User: How does a nanobody grip a small helical surface where greasy side chains lie among glutamates and a lysine? Covering the nonpolar parts risks stripping water from the charges. My target is an HP domain-containing protein from Bilateria, possibly just one domain of it.

Target: ALTEIFGSKAVLVQDALRRLCKTRYSREEIMSRPLPEGVDPHRLETYLNDEDFLQILAMTREEFYQLPGWKQINWKKSKGLF

Starting nanobody: QVQLVESGGGVVQPGRSLRLSCAASGFTSNTNIMGWYRQAPGKQRELVASIYVKGNLINYADSVKGRFTISRDNSKNTMYLQMNSLKPEDTAVYYCARRVFDYDGDDMFYTYWGQGTQVTVSS

Expert: It has to fit the nonpolar surface while leaving polar groups either paired or in water. Every structure and binding outcome here is computed, with no measurement behind it. Numbering runs sequentially along each chain and follows no antibody scheme.

User: Start in the binder's CDR3, where Y103 rests on target L67 and D104 grazes target K71. How's binding affected by Y to R at position 103 with D to N at position 104?

Expert: Negatively, the prediction says, and no reliable bound arrangement emerges. Both substitutions shift the loop toward positive charge near a target lysine, which may be unwelcome, but their effects can't be separated.

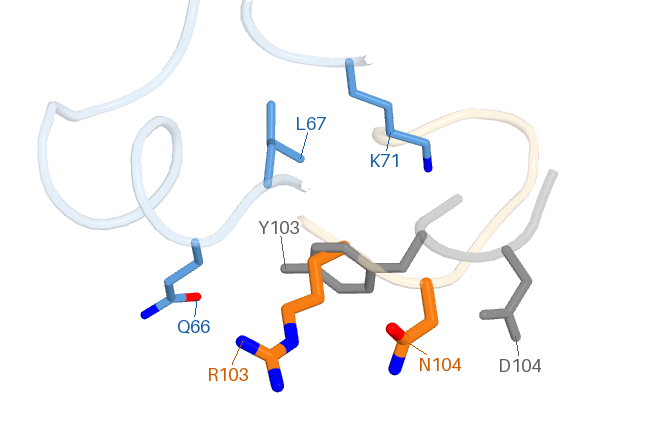
Y to R at position 103 and D to N at position 104, with old side chains gray, new ones orange and target Q66, L67 and K71 blue. Throughout, dashed lines are the polar contacts of just the one model drawn; a bond that most other predictions lack is treated as absent in the text.

User: Binder G105 hydrogen-bonds to target K71 through its backbone. State whether G to Q at position 105, with Y to D at position 103 beside target L67, is favourable or unfavourable.

Expert: Strongly unfavourable, as modelled, with no trustworthy placement. Aspartate would be a poor partner for leucine, and glutamine may strain a turn that suits glycine.

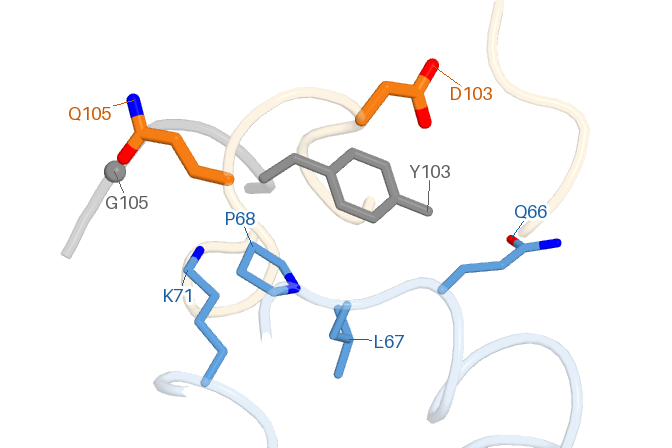
Y to D at position 103 and G to Q at position 105, overlaid on the earlier pose with target Q66, L67, P68 and K71.

User: L57 in CDR2 touches target L54, while M108 in CDR3 nestles among target M59, L67, K71 and W75. Would L to Y at position 57 plus M to I at position 108 beat the running best?

Expert: Probably not; they're predicted to be about even, so the start stays. The tyrosine keeps target L54 and adds packing and a hydrogen bond with Q55, while the shorter isoleucine reaches only target K71 and W75. A gain and a loss may cancel.

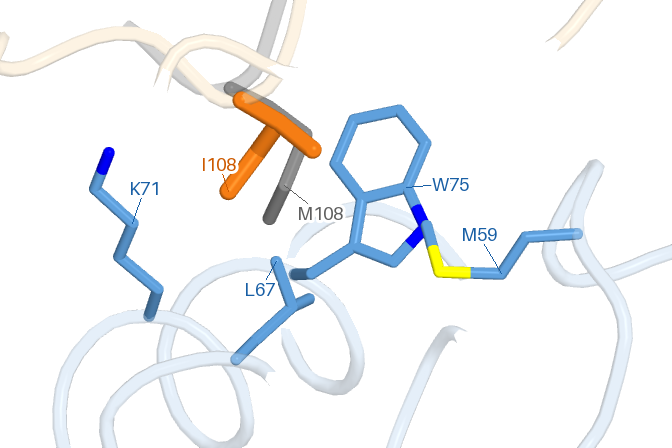
M to I at position 108, with target M59, L67, K71 and W75.

User: I'm thinking about G to F at position 55 in CDR2, where glycine just brushes target L54 and T60. Worth it?

Expert: Probably not; binding is predicted to fall. The variant's placement is uncertain, but a rigid ring may be too bulky for that gap.

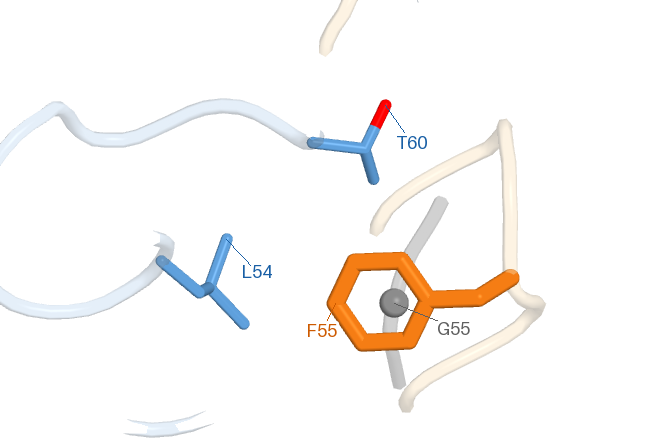
G to F at position 55, with target L54 and T60.

User: Y52 in CDR2 lies against target L54 and A58. Does Y to F at position 52 leave binding intact?

Expert: Yes, and it improves predicted binding, making this the running best. Phenylalanine lacks the hydroxyl but touches the same residues, so the contacts don't explain the gain.

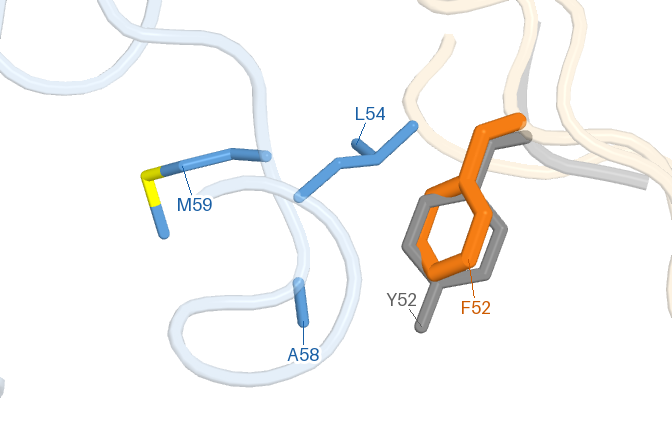
Y to F at position 52, with target L54, A58 and M59.

User: How's binding affected by F back to Y at position 52, on target L54 and A58, together with M to Y at position 108, among target M59, L67, K71 and W75?

Expert: Very negatively, by prediction, and no convincing complex forms. The reversal gives up the earlier gain, and a stiff tyrosine may not fit where flexible methionine does.

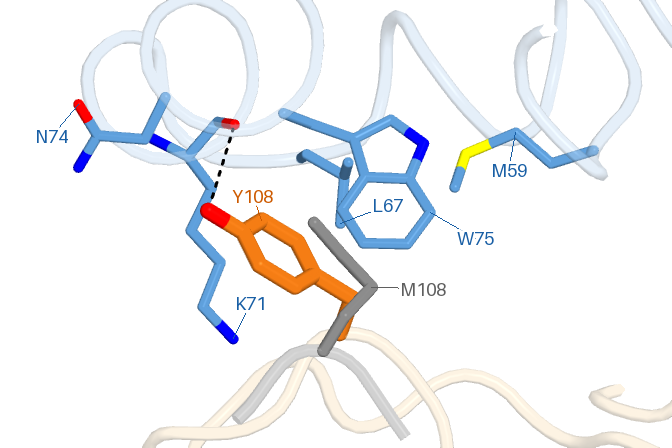
M to Y at position 108, with target M59, L67, K71, N74 and W75.

User: F109 in CDR3 leans on target W75. Is F to V at position 109 favourable or unfavourable?

Expert: Unfavourable, with a large computed drop. There is no dependable structure to inspect, but valine is probably too short to cover the tryptophan.

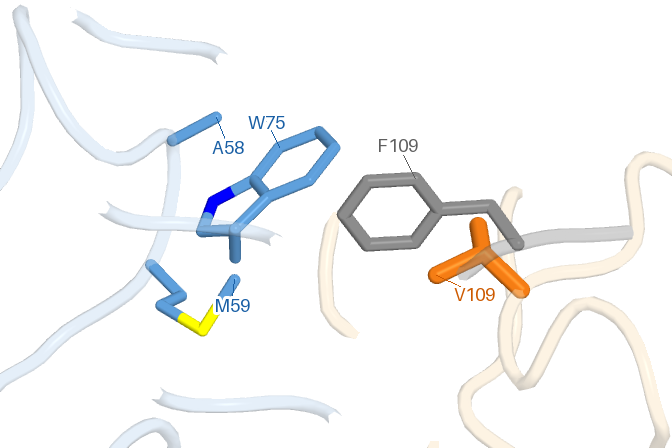
F to V at position 109, overlaid on the earlier pose with target A58, M59 and W75.

User: K54 in CDR2 lies along target E63, and binder Y103 touches target L67 while making a backbone hydrogen bond to K71. If built, would K to Q at position 54 with Y to W at position 103 beat the running best?

Expert: Probably not; it is expected to fall far short, and its docking is unresolved. Losing a positive charge near glutamate could hurt, as could enlarging the ring.

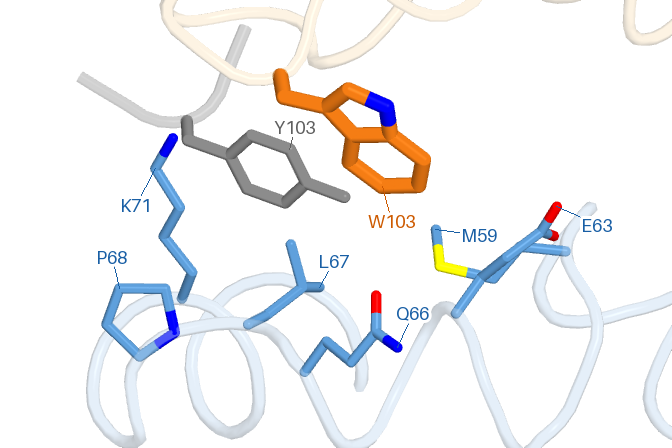
Y to W at position 103, with target M59, E63, Q66, L67, P68 and K71.

User: I'm considering I to Y at position 33, L to Y at position 57 and D to E at position 107. In the binder, I33 of CDR1 has no steady target contact, L57 touches target L54, and D107's backbone bonds to target K71. Worth it?

Expert: Probably, yes. A gain in binding is predicted, and all three enter the running best. Their own contacts are unchanged, but binder N32 gains a hydrogen bond to target E63, binder R99 gains one to the backbone of target A58, and binder F109 now touches that alanine too. The loops may settle more snugly, though no single substitution can take the credit.

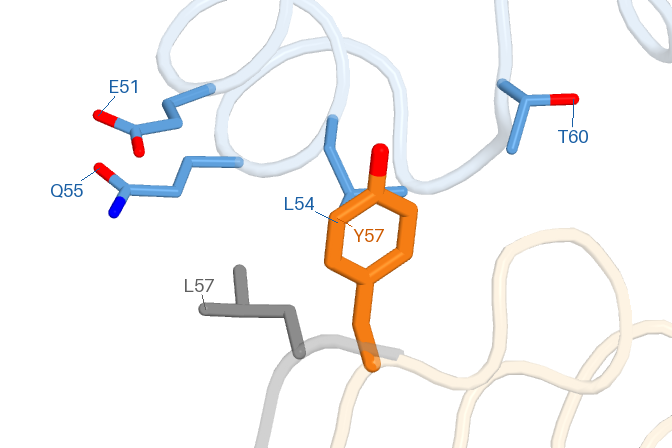
L to Y at position 57, with target E51, L54, Q55 and T60.

User: Binder F52 sits on target L54 and A58, while binder G55 makes no lasting contact. Does F to Y at position 52 with G to V at position 55 leave binding intact?

Expert: Yes, and modelled binding improves, so both carry forward. Y52 keeps the same partners, and V55 meets target T60. Binder Y57 adds packing and a hydrogen bond with target E51, and Y103 picks up a backbone bond to target K71, though F109 leaves target M59. Valine may fill a gap too small for phenylalanine, but it isn't tested alone.

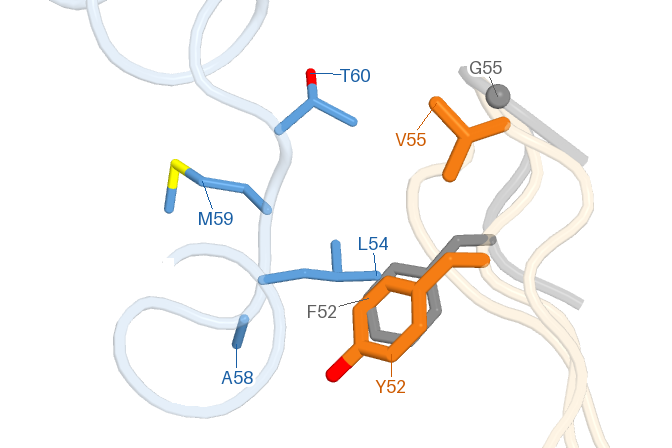
F to Y at position 52 and G to V at position 55, with target L54, A58, M59 and T60.

User: Binder Y52 covers target L54 and A58; binder Y57 touches target E51 and L54 and hydrogen-bonds to E51 and Q55. How's binding affected by Y to R at position 52 with Y to H at position 57?

Expert: Negatively, by a wide predicted margin. Arginine keeps only target L54, and histidine holds nothing steadily. Binder N32 also loses its bond to target E63, and V55 leaves target T60, suggesting that one or both tyrosines help seat this side of the interface.

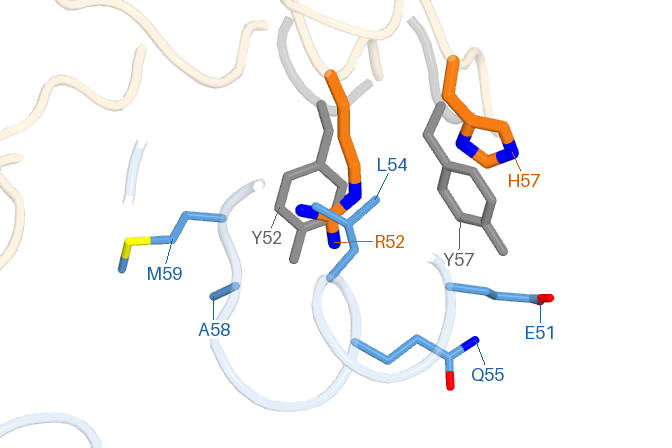
Y to R at position 52 and Y to H at position 57, with target E51, L54, Q55, A58 and M59.

User: Binder K54 now touches target T60 and forms a salt bridge with target E62. State whether K to R at position 54, with Y to F at position 52 over target L54 and A58, is favourable or unfavourable.

Expert: Highly unfavourable in the prediction, with no credible binding mode. Phenylalanine helps in an earlier background, so arginine's broader tip is a suspect, but the loop has since changed and neither substitution is isolated here.

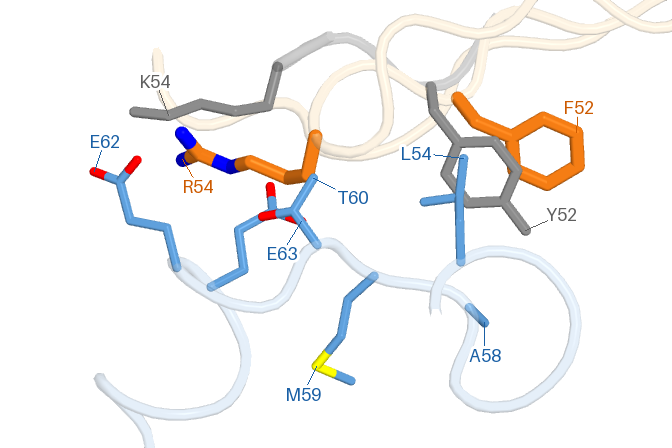
Y to F at position 52 and K to R at position 54, overlaid on the earlier pose with target L54, A58, T60 and E62.

User: Binder Y103 still contacts target L67 and K71. Assuming Y to D at position 103 were built alone, would it beat the running best?

Expert: Probably not; predicted binding falls far short, and the binder finds no clear seat. Trading a ring for a short acid likely uncovers the leucine and puts charge beside it.

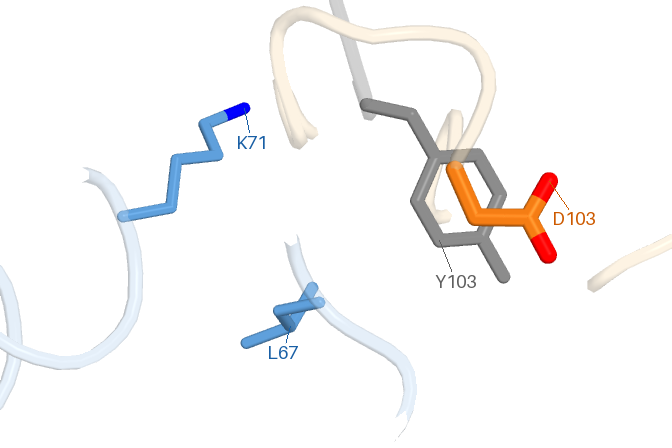
Y to D at position 103, overlaid on the earlier pose with target L67 and K71.

User: I'm thinking about Y to F at position 103, against those same target residues. Worth it?

Expert: Not for binding; no real change is expected, so tyrosine stays. Phenylalanine still rests on target L67, without the backbone bond to K71. The ring seems to matter more than the hydroxyl.

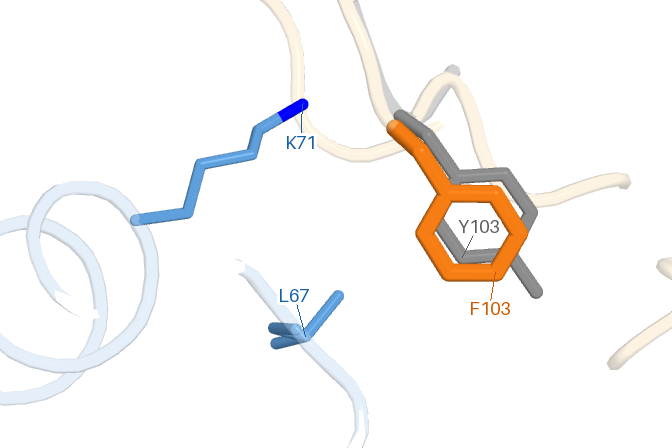
Y to F at position 103, with target L67 and K71.

User: Do Y to P at position 103, G to A at position 105 and M to P at position 108 leave binding intact? All three old residues contact target K71; the tyrosine also meets target L67, and the methionine target M59, L67 and W75.

Expert: No, they severely impair predicted binding. P103 touches target Q66 instead, P108 keeps only target L67, and A105 retains its backbone bond. Binder N32 loses its bond to target A58, F101 leaves target M59, and D102 releases target K71. A few new contacts appear elsewhere, but the combination probably distorts CDR3.

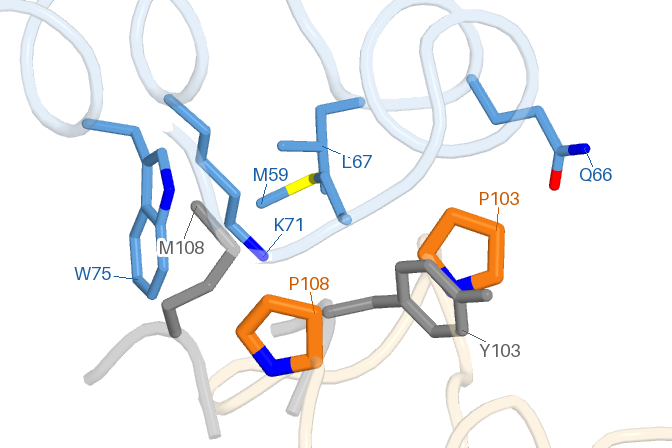
Y to P at position 103 and M to P at position 108, with target M59, Q66, L67, K71 and W75.

User: Binder R99 bonds to the backbone of target A58, and F109 lies on target A58 and W75. How's binding affected by R to H at position 99 with F to W at position 109?

Expert: Very negatively, as computed, leaving the complex ill defined. Histidine may be too short to reach that backbone, and tryptophan too large for the space.

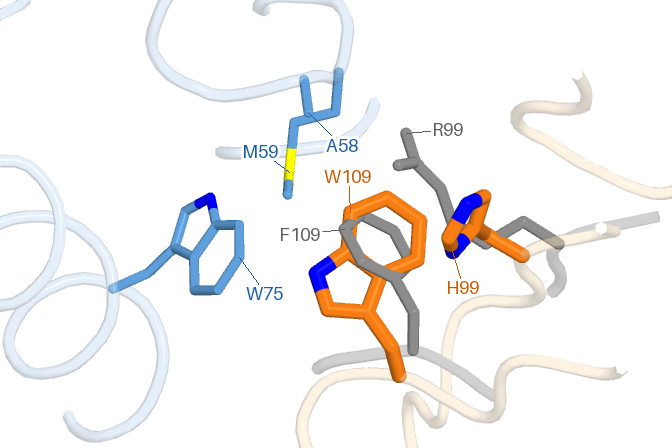
R to H at position 99 and F to W at position 109, with target A58, M59 and W75.

User: Is G to E at position 105, where the binder's backbone bonds to target K71, favourable or unfavourable?

Expert: Unfavourable, with a steep predicted loss. That bond survives, binder K54 and Y103 gain polar links to target E63, and Y103 reaches target M59. However, binder N32 loses target E63, Y52 loses target A58, and V55 loses target T60. Replacing glycine seems to shift the whole binder, outweighing any attraction to the lysine.

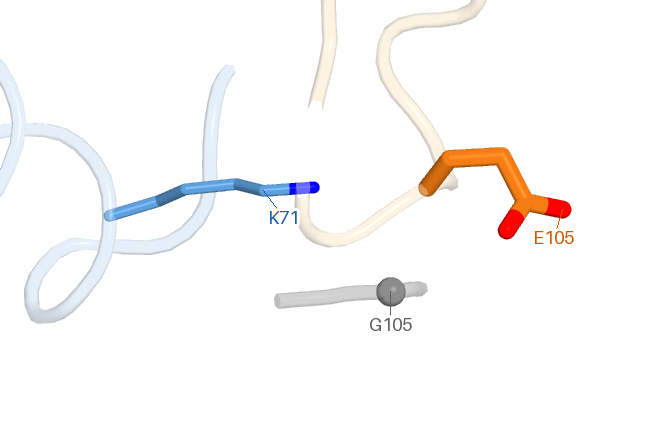
G to E at position 105, with target K71.

User: F101 in CDR3 sits among target M59, E63 and L67. Would F to R at position 101 beat the running best?

Expert: Probably not; it is predicted to trail far behind, with no reliable placement. Arginine could in principle pair with the glutamate, but likely can't replace a ring against methionine and leucine.

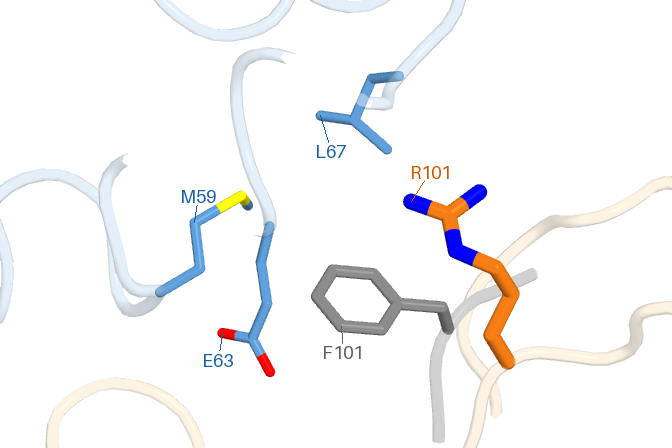
F to R at position 101, overlaid on the earlier pose with target M59, E63 and L67.

User: Which design comes out best overall?

Expert: The one from the tenth trial, which differs from the start by I to Y at position 33, G to V at position 55, L to Y at position 57 and D to E at position 107. Its predicted binding is far better than the start's, and its interface is modelled with moderate confidence.

Its sequence: QVQLVESGGGVVQPGRSLRLSCAASGFTSNTNYMGWYRQAPGKQRELVASIYVKVNYINYADSVKGRFTISRDNSKNTMYLQMNSLKPEDTAVYYCARRVFDYDGDEMFYTYWGQGTQVTVSS

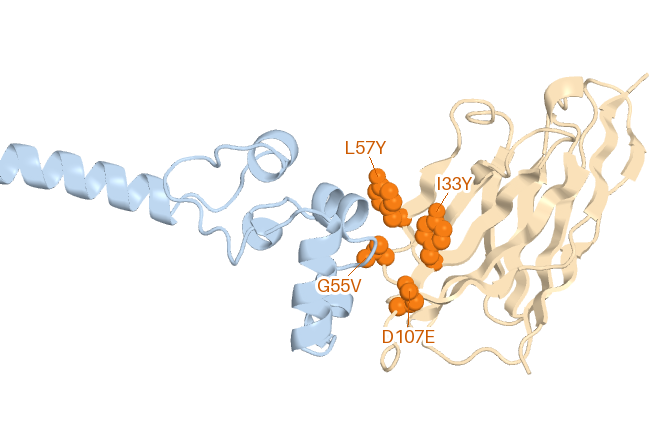
The whole final complex, with the target pale blue, the binder pale orange and side chains that differ from the start as orange spheres.

User: So what does this target want from a binder?

Expert: The predictions favour a nonpolar CDR3 face over target A58, M59, L67 and W75, made of F101, Y or F at 103, flexible M108 and F109. Target K71 is held by the binder's backbone at 102, 103, 105 and 107, with glycine preferred at 105.

In CDR2, they favour rings at 52 and 57 over target L54, a compact valine at 55 against target T60, and lysine at 54 beside target E62. Binder N32, Y57 and R99 supply the surrounding hydrogen bonds.

They disfavour charge in place of the rings at 101 and 103, glutamate at 105, a large ring at 55 and a small side chain at 109. Prolines at 103 and 108, bulkier rings in CDR3 and arginine at 52 or 54 also look risky, though that evidence comes only from combined substitutions.